The binder covers a broad face of Vairimorpha ribonuclease P/MRP protein subunit POP5, where hydrophobic side chains from helices lie beside the edge of a sheet, ringed by lysines and arginines. All structures and changes in binding described here are computed predictions, not measurements.

The target sequence: MTVRKYRYISFSYSLLEGKNVSLENSIISIIRDKVNENFGEHVLYRLQNLALLEYLHENNIFVIRVDRDICKFILFSLVSVGQINGMKVNFKILFVSGIYKKLLKRLRDSISKPENKNIC

The starting 91-residue minibinder: DEEEEFSEEEEEYVEYLNKIFKKAARKAREKAKEKGMKNEEEYIEEFLKILKEMAKKEEGPYGPYAEEVLEEIMPGGSSEDEDDELLEDED

Here is the predicted structure of the unmutated complex.
């Protein structure tokens, strides 16, 4: 039995120092490098199914797919990244789901949700 | 109101989640050094254990939120999510 089970992770990033730099072309490398730093090649070789599925450039949000068994290594690594090329960065985990459509719906609802304000 | 941002409630949950993830990661590394852990599974298991403890200690809405996220990442979870890929096309 070899059915692969995935997890989908949405996360955002922000850069200190006011640079508005897109990480779209580098985010997978950044994750792989950090996983290698934290856990070594043993885990790194398990990342062959890591994929970037969405990039919401107006919100600086990525959605990635990972194997279920390595999801924990990815989350650990994302929150451990502090700098990219000397620029301070902060990654924030938003939602995690085993069902892609469910994650996308939750993400869109959160971004588009009109405030029924606690702020009166 | 331009809703390109998360709602204020979701932002609070996101901040809480990331706070405990970062704390748990730091504590797991410290404990790994103290015990000489070399195996990646040993200190990732410590990370998950610490996260679970932190989520349980939190009162109010943030604890259950963190536990929900943890259930998505724990091994042996269960259940219903495995089939989404099977429902889609083949090509």

The binder's first helix runs along target Lys92 to Leu94, its second meets target Phe39 and Phe76, and its third lies over target Val96. An acidic tail follows. Each candidate mutates the reference, meaning the best design so far, and is compared with it.

## Lys22

What happens when Lys22 to Arg lengthens a positive side chain in the first helix? Predicted affinity holds about level, and the reference stays. Arginine keeps the hydrogen bond to target Asn90 and adds one to the backbone of target Phe91, so an extra bond need not bring a gain.

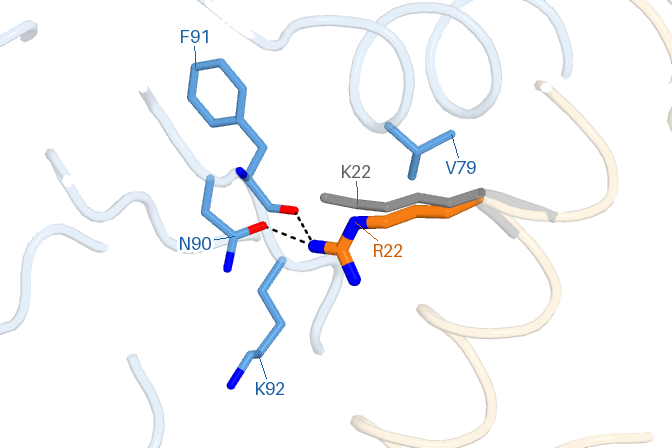
Lys22 to Arg near target Asn90 and Phe91, with the old side chain gray, the new one orange and target residues blue. Only one of the repeated predictions is pictured each time, with dashes for its possible hydrogen bonds; some don't hold up in repeat predictions, and the text doesn't count them.

## Glu11, Tyr65 and Glu68

How do Glu11 to Asp, Tyr65 to Phe and Glu68 to Phe fare together? The candidate ranks worse and cannot be placed reliably. Glu11 has no lasting partner in the reference and Tyr65 only grazes the target, so losing Glu68's salt bridge to target Arg106 is a plausible, unproven cause.

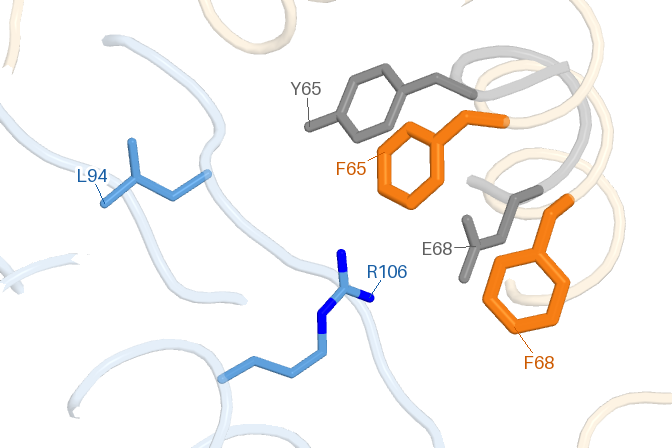
Glu68 to Phe and Tyr65 to Phe, with target Leu94 and Arg106.

## Phe47

What does Phe47 to Val do in the second helix? Predicted affinity falls sharply, leaving no trustworthy model of the complex. The original ring rests against target Phe76. Valine is also hydrophobic, but is probably too short to fill that space, and it suits helices less well.

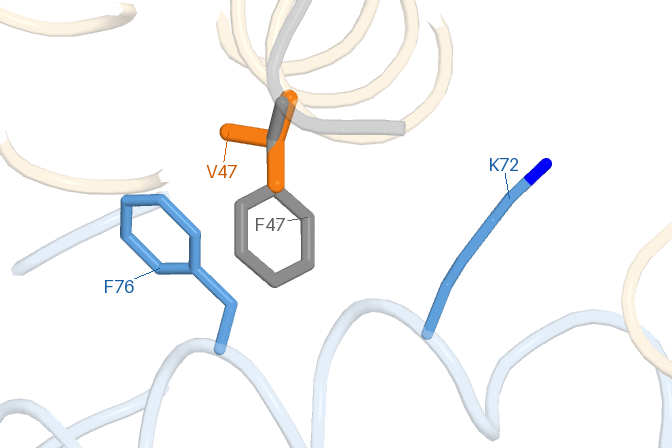
Phe47 to Val, overlaid on the reference pose beside target Lys72 and Phe76.

## Glu4

Does reversing a loop charge with Glu4 to Arg matter? The ranking is about the same, and the mutation is not kept. It removes a possible repulsion from target Glu58, but also a backbone hydrogen bond to target Asn59. The binder repositions, and arginine finds no stable partner.

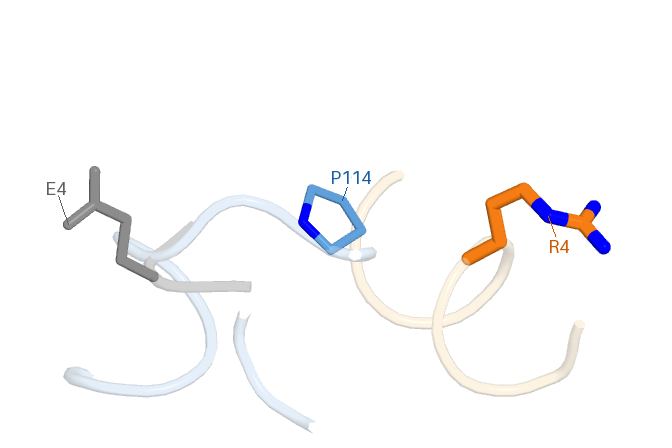
Glu4 to Arg near target Pro114, with the old binder overlaid on the new pose.

## Glu15, Asn18 and Arg29

What follows from Glu15 to Tyr, Asn18 to Asp and Arg29 to Ala, all in the first helix? The set is expected to hurt. Position 15 loses its salt bridge to target Lys92, and position 29 lets go of target Phe76 and Ser80. Aspartate, lacking asparagine's amide donor, drops the hydrogen bond to the backbone of target Ile93. Any of these losses could contribute.

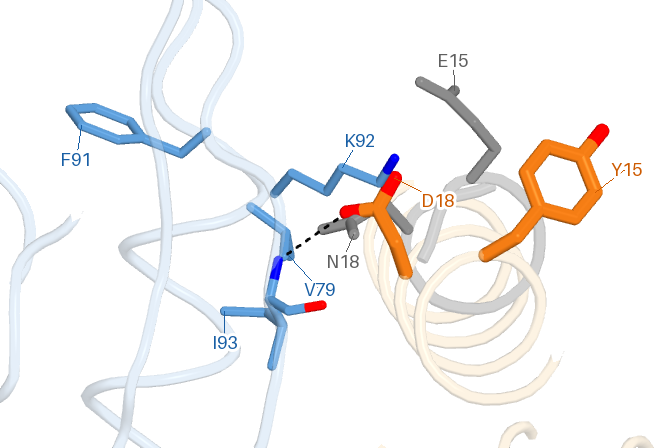
Asn18 to Asp and Glu15 to Tyr, with target Lys92 and Ile93.

## Glu15, Leu17 and Asp81

Where do Glu15 to Leu, Leu17 to Tyr and Asp81 to Ser leave the design? It ranks worse, with an uncertain placement. The two acids pair with target Lys92 and Arg7 in the reference, while Leu17 touches target Ile93. Lost charge pairing or added bulk could be responsible.

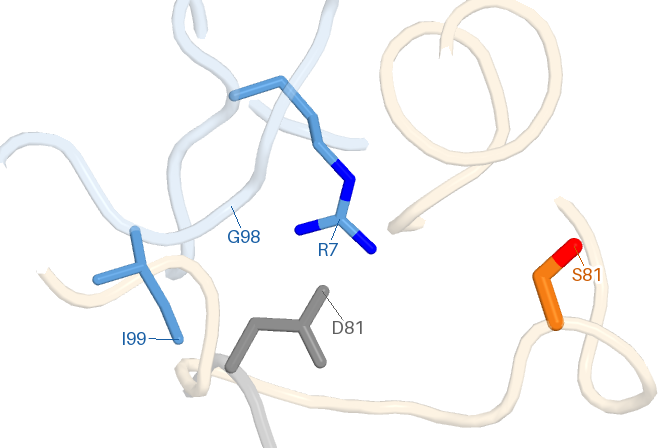
Asp81 to Ser, overlaid on the reference pose near target Arg7, Gly98 and Ile99.

## Val14

What if Val14 to Gly removes a side chain from the first helix? Predicted affinity falls. Valine sits against target Lys92 and Leu94, whereas glycine only brushes the strand. The binder moves, and its Asn18 loses hold of target Ile93. Both missing hydrophobic contact and a more flexible helix are likely costs.

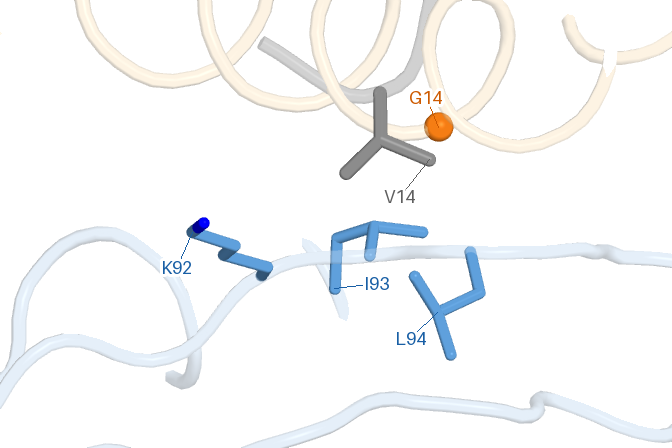
Val14 to Gly beside target Lys92, Ile93 and Leu94.

## Ser7

How does the loop mutation Ser7 to Asn compare? It ranks better and becomes the reference. Serine scarcely reaches target Ser110, but with asparagine the two backbones share a hydrogen bond, suggesting an effect on loop shape. Far along the binder, Glu82 and Leu86 also gain contacts with target Tyr100 and Val3.

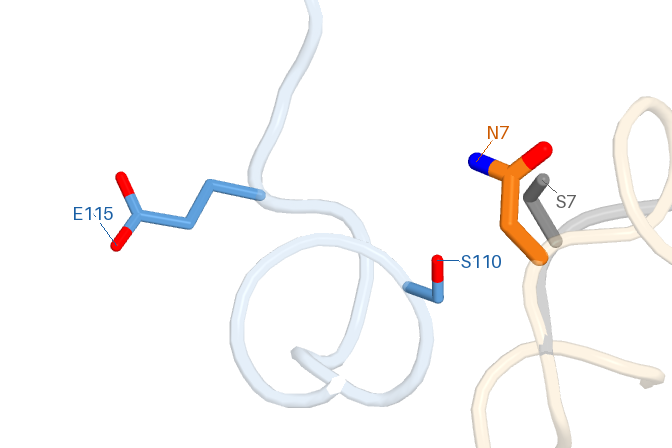
Ser7 to Asn, with target Ser110 and Glu115.

## Leu17, Glu40 and Ile73

What comes of Leu17 to Phe, Glu40 to Gln and Ile73 to Leu, one in each helix? The candidate ranks far worse. Position 17 loses target Ile93, and position 40 gives up close contact with target Phe39 and Val43. Leu73 retains target Cys71 and Leu75 and adds Lys72, so suspicion falls more on the other two mutations.

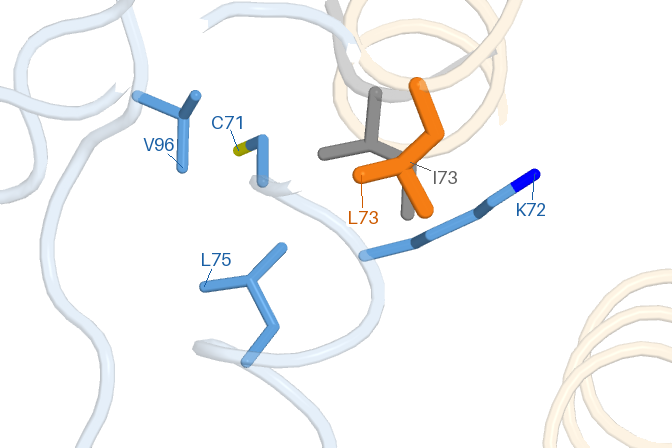
Ile73 to Leu among target Cys71, Lys72 and Leu75.

## Lys22, Tyr43 and Glu82

Which way do Lys22 to Tyr, Tyr43 to His and Glu82 to Asp move predicted affinity? It falls. Tyr22 keeps a hydrogen bond to target Asn90, while His43 stays against target Phe39 and Phe76 but loses the bond to Asn38. The shorter Asp82 leaves target Gly98 to Tyr100 for Lys5 and a salt bridge with Arg7. That may be a poor trade, though it is not tested alone.

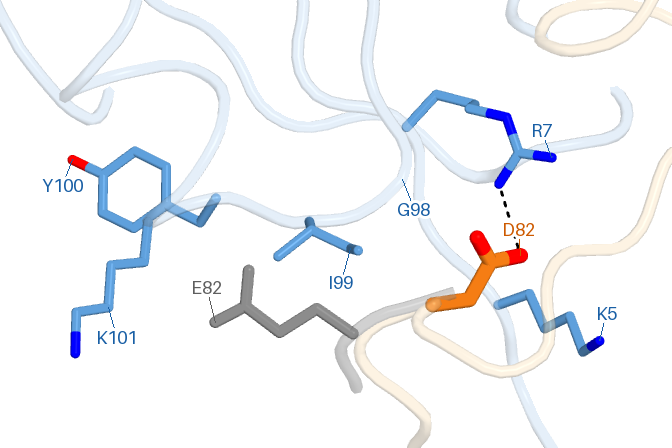
Glu82 to Asp, with target Lys5, Arg7, Gly98 and Tyr100.

## Phe6, Arg29 and Leu87

What about Phe6 to Leu, Arg29 to His and Leu87 to Met? Together they are expected to hurt badly. Leu6 keeps target Ser110 and Ile111 but misses Leu94 and Phe95, perhaps because it cannot span the patch as a ring does. His29 loses the hydrogen bond to target Ser80, and Met87 loses backbone pairing with target Thr2, so the blame may be shared.

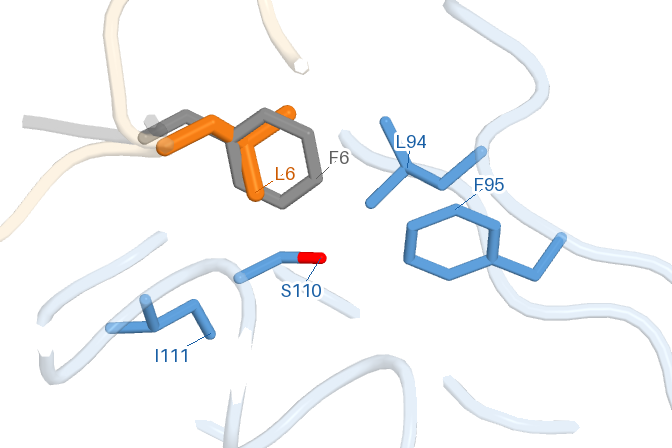
Phe6 to Leu, with target Leu94, Phe95, Ser110 and Ile111.

## Glu2, Glu5 and Glu72

What is the effect of replacing three acids through Glu2 to Pro, Glu5 to Asn and Glu72 to Met? Predicted affinity rises, and all three enter the reference. The binder settles differently: previously idle position 2 meets target Ser12 and Asn59, Asn5 pairs backbones with target Ser112, and binder Glu3 forms a salt bridge with target Lys92. Met72 keeps target Val96 but surrenders polar bonds to target Arg7 and Gly98. Gains near the binder's amino terminus may outweigh that loss, but no single mutation can be credited.

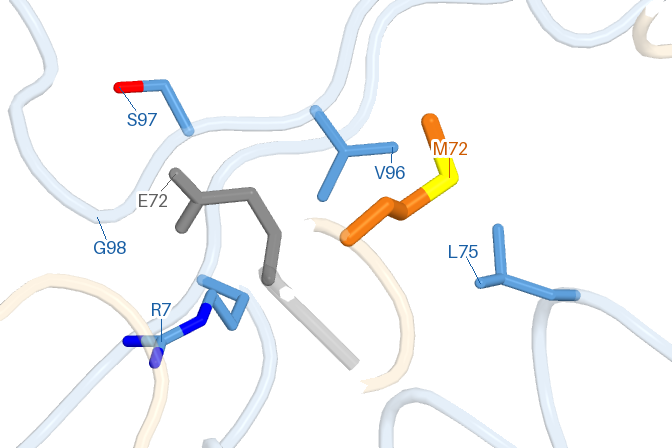
Glu72 to Met, with target Arg7, Val96 and Gly98.

## Arg29

Does removing a charge with Arg29 to Met change anything? The candidate ranks about level, so arginine stays. Methionine still lies against target Phe76 without the hydrogen bond to target Ser80, which suggests that this bond contributes little.

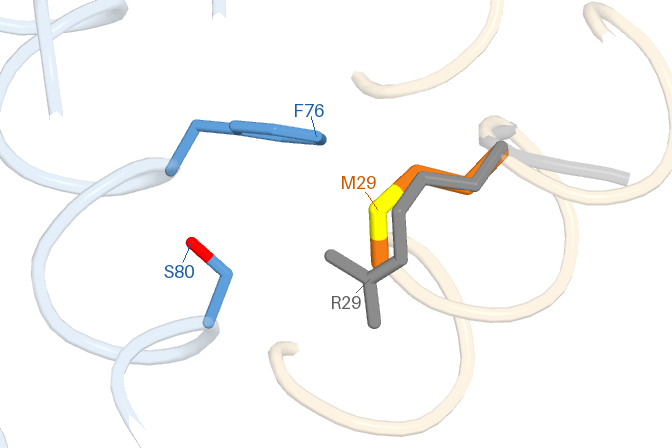
Arg29 to Met beside target Phe76 and Ser80.

## Phe6, Leu17 and Ser78

How does the design respond to Phe6 to Arg, Leu17 to Met and Ser78 to Gly? Predicted affinity falls steeply. The binder is displaced, position 6 leaves its largely hydrophobic patch, and position 17 loses target Ile93. Position 78 only skims target Arg7 either way. A charge probably suits that patch poorly, although the effects are not separated.

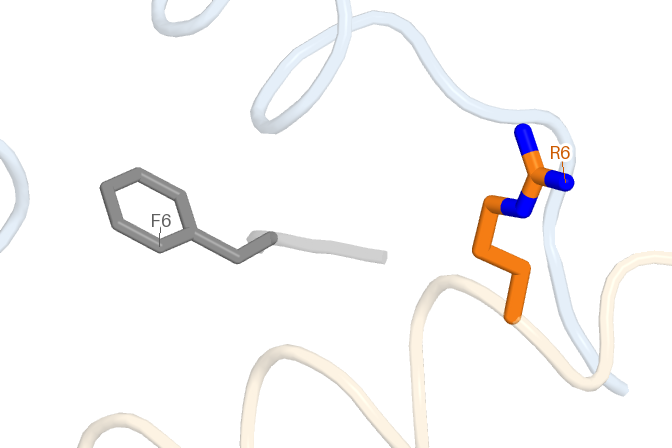
Phe6 to Arg, with the old binder overlaid on the new pose and no target residue near enough to draw.

## Tyr43

What happens when Tyr43 to Met swaps a ring for a flexible chain in the second helix? The mutation is expected to help and is carried forward. Methionine touches the same target rings, Phe39 and Phe76, so its own contacts do not explain the gain. It may let its neighbors settle: binder Arg29 now hydrogen-bonds to target Asn38, and binder Glu40 reaches target Val43 and Phe73.

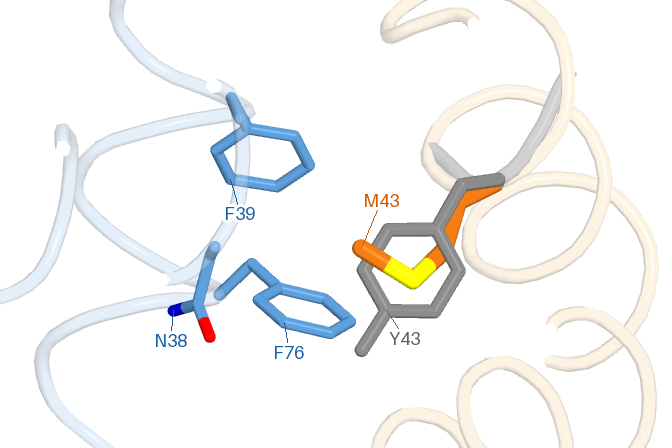
Tyr43 to Met, with target Asn38, Phe39 and Phe76.

## Met74

And Met74 to Leu, in the loop after the third helix? Predicted affinity is essentially unchanged, and the reference stands. Methionine makes only glancing contact with target Arg7 and leucine makes none that lasts, as befits a peripheral position.

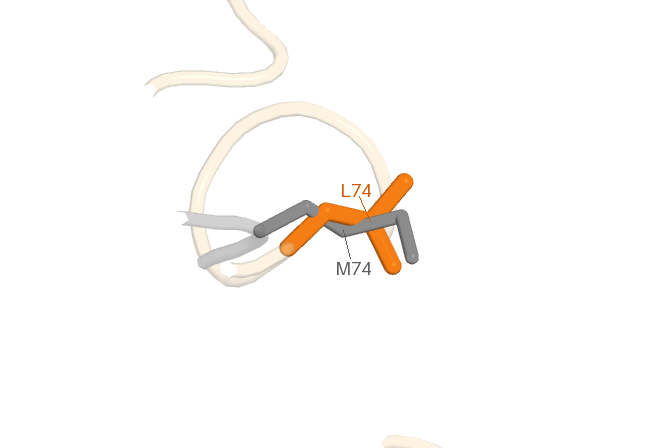
Met74 to Leu, with no target residue close enough to show.

## Tyr13, Arg29 and Phe47

Where does a candidate with Tyr13 to Arg, Arg29 to Met and Phe47 to Trp land? It ranks worse. Position 13 exchanges contact with target Phe95 for a positive charge near target Arg106, a likely repulsion. Met29 loses the bond to target Asn38. Trp47 keeps target Phe76 and adds Lys72 and Leu75, yet binder Leu17 and Leu48 lose contacts, possibly through crowding.

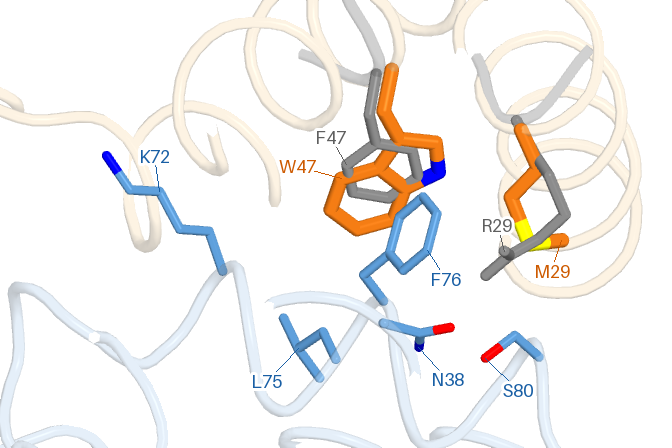
Arg29 to Met and Phe47 to Trp, with target Asn38, Lys72, Leu75 and Phe76.

## Phe6, Glu68 and Asp83

What do Phe6 to Val, Glu68 to Trp and Asp83 to Phe do jointly? They are expected to hurt. In the altered pose, Val6 misses the patch around target Leu94, Trp68 cannot replace the salt bridge to target Arg106, and Phe83 loses hydrogen bonds to target Gly98 and Tyr100. Each site gives something up, so the cause remains open.

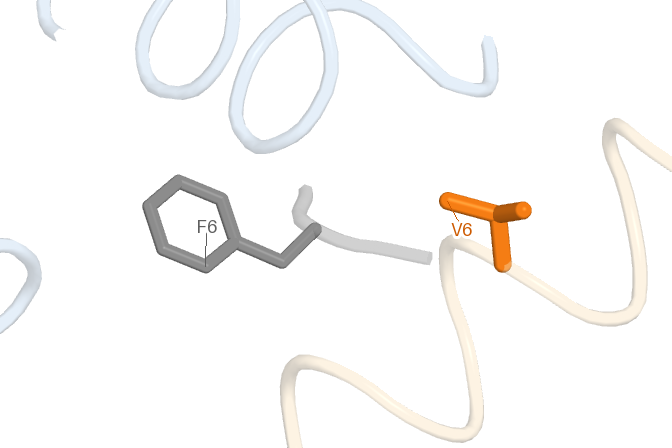
Phe6 to Val, with the old binder overlaid on the new pose and no target residue within drawing range.

## Val14, Ala25 and Glu68

How do Val14 to Gly, Ala25 to Phe and Glu68 to Asp compare with the reference? They rank far worse, with no dependable pose. Glycine at 14 is already unfavorable alone. In addition, a ring may not fit where alanine meets target Phe76, and the shorter acid may fall short of target Arg106.

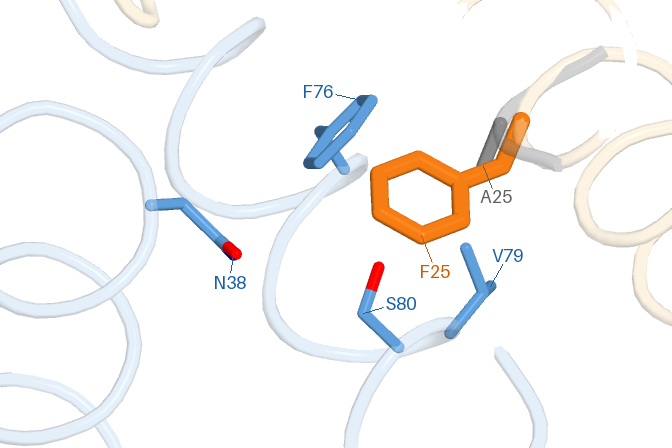
Ala25 to Phe, overlaid on the reference pose near target Phe76, Val79 and Ser80.

## What the predictions favor

The best design is the Tyr43 to Met candidate, which also carries Ser7 to Asn, Glu2 to Pro, Glu5 to Asn and Glu72 to Met. It ranks far better than the start, and its interface is predicted with confidence.

Its sequence: DPEENFNEEEEEYVEYLNKIFKKAARKAREKAKEKGMKNEEEMIEEFLKILKEMAKKEEGPYGPYAEEVLEMIMPGGSSEDEDDELLEDED

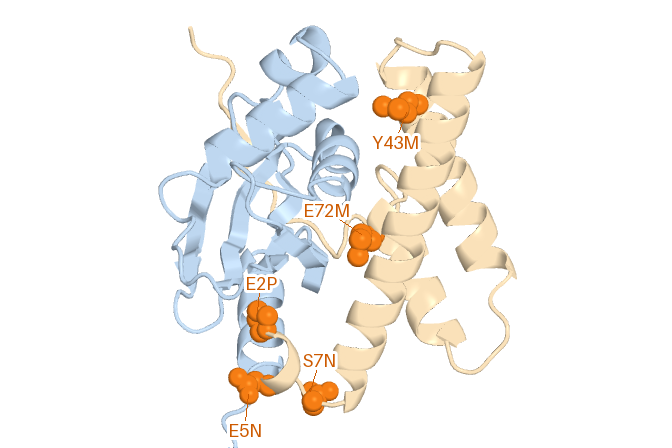
The final complex, with the target pale blue, the binder pale orange and side chains that differ from the start as orange spheres.

The predictions favor well-fitted hydrophobic side chains around target Phe39 and Phe76: a ring at binder position 47, flexible methionine at 43 and probably a small residue at 25. Along the target's strand edge, they favor binder Val14 over glycine. Binder Phe6, Leu17 and the amide of Asn18 also appear to carry the interface, though that evidence comes only from combined mutations.

Around this center, the favored design has Asn7 in an amino-terminal loop that lies against the target, and acids at 15, 68 and in the tail facing the target's positive residues. Positions 4, 22, 29 and 74 each tolerate the single substitution tried. The predictions argue against shrinking the hydrophobic anchors and, less certainly, against putting arginine at 6 or 13 or trading paired acids for bulky hydrophobic side chains.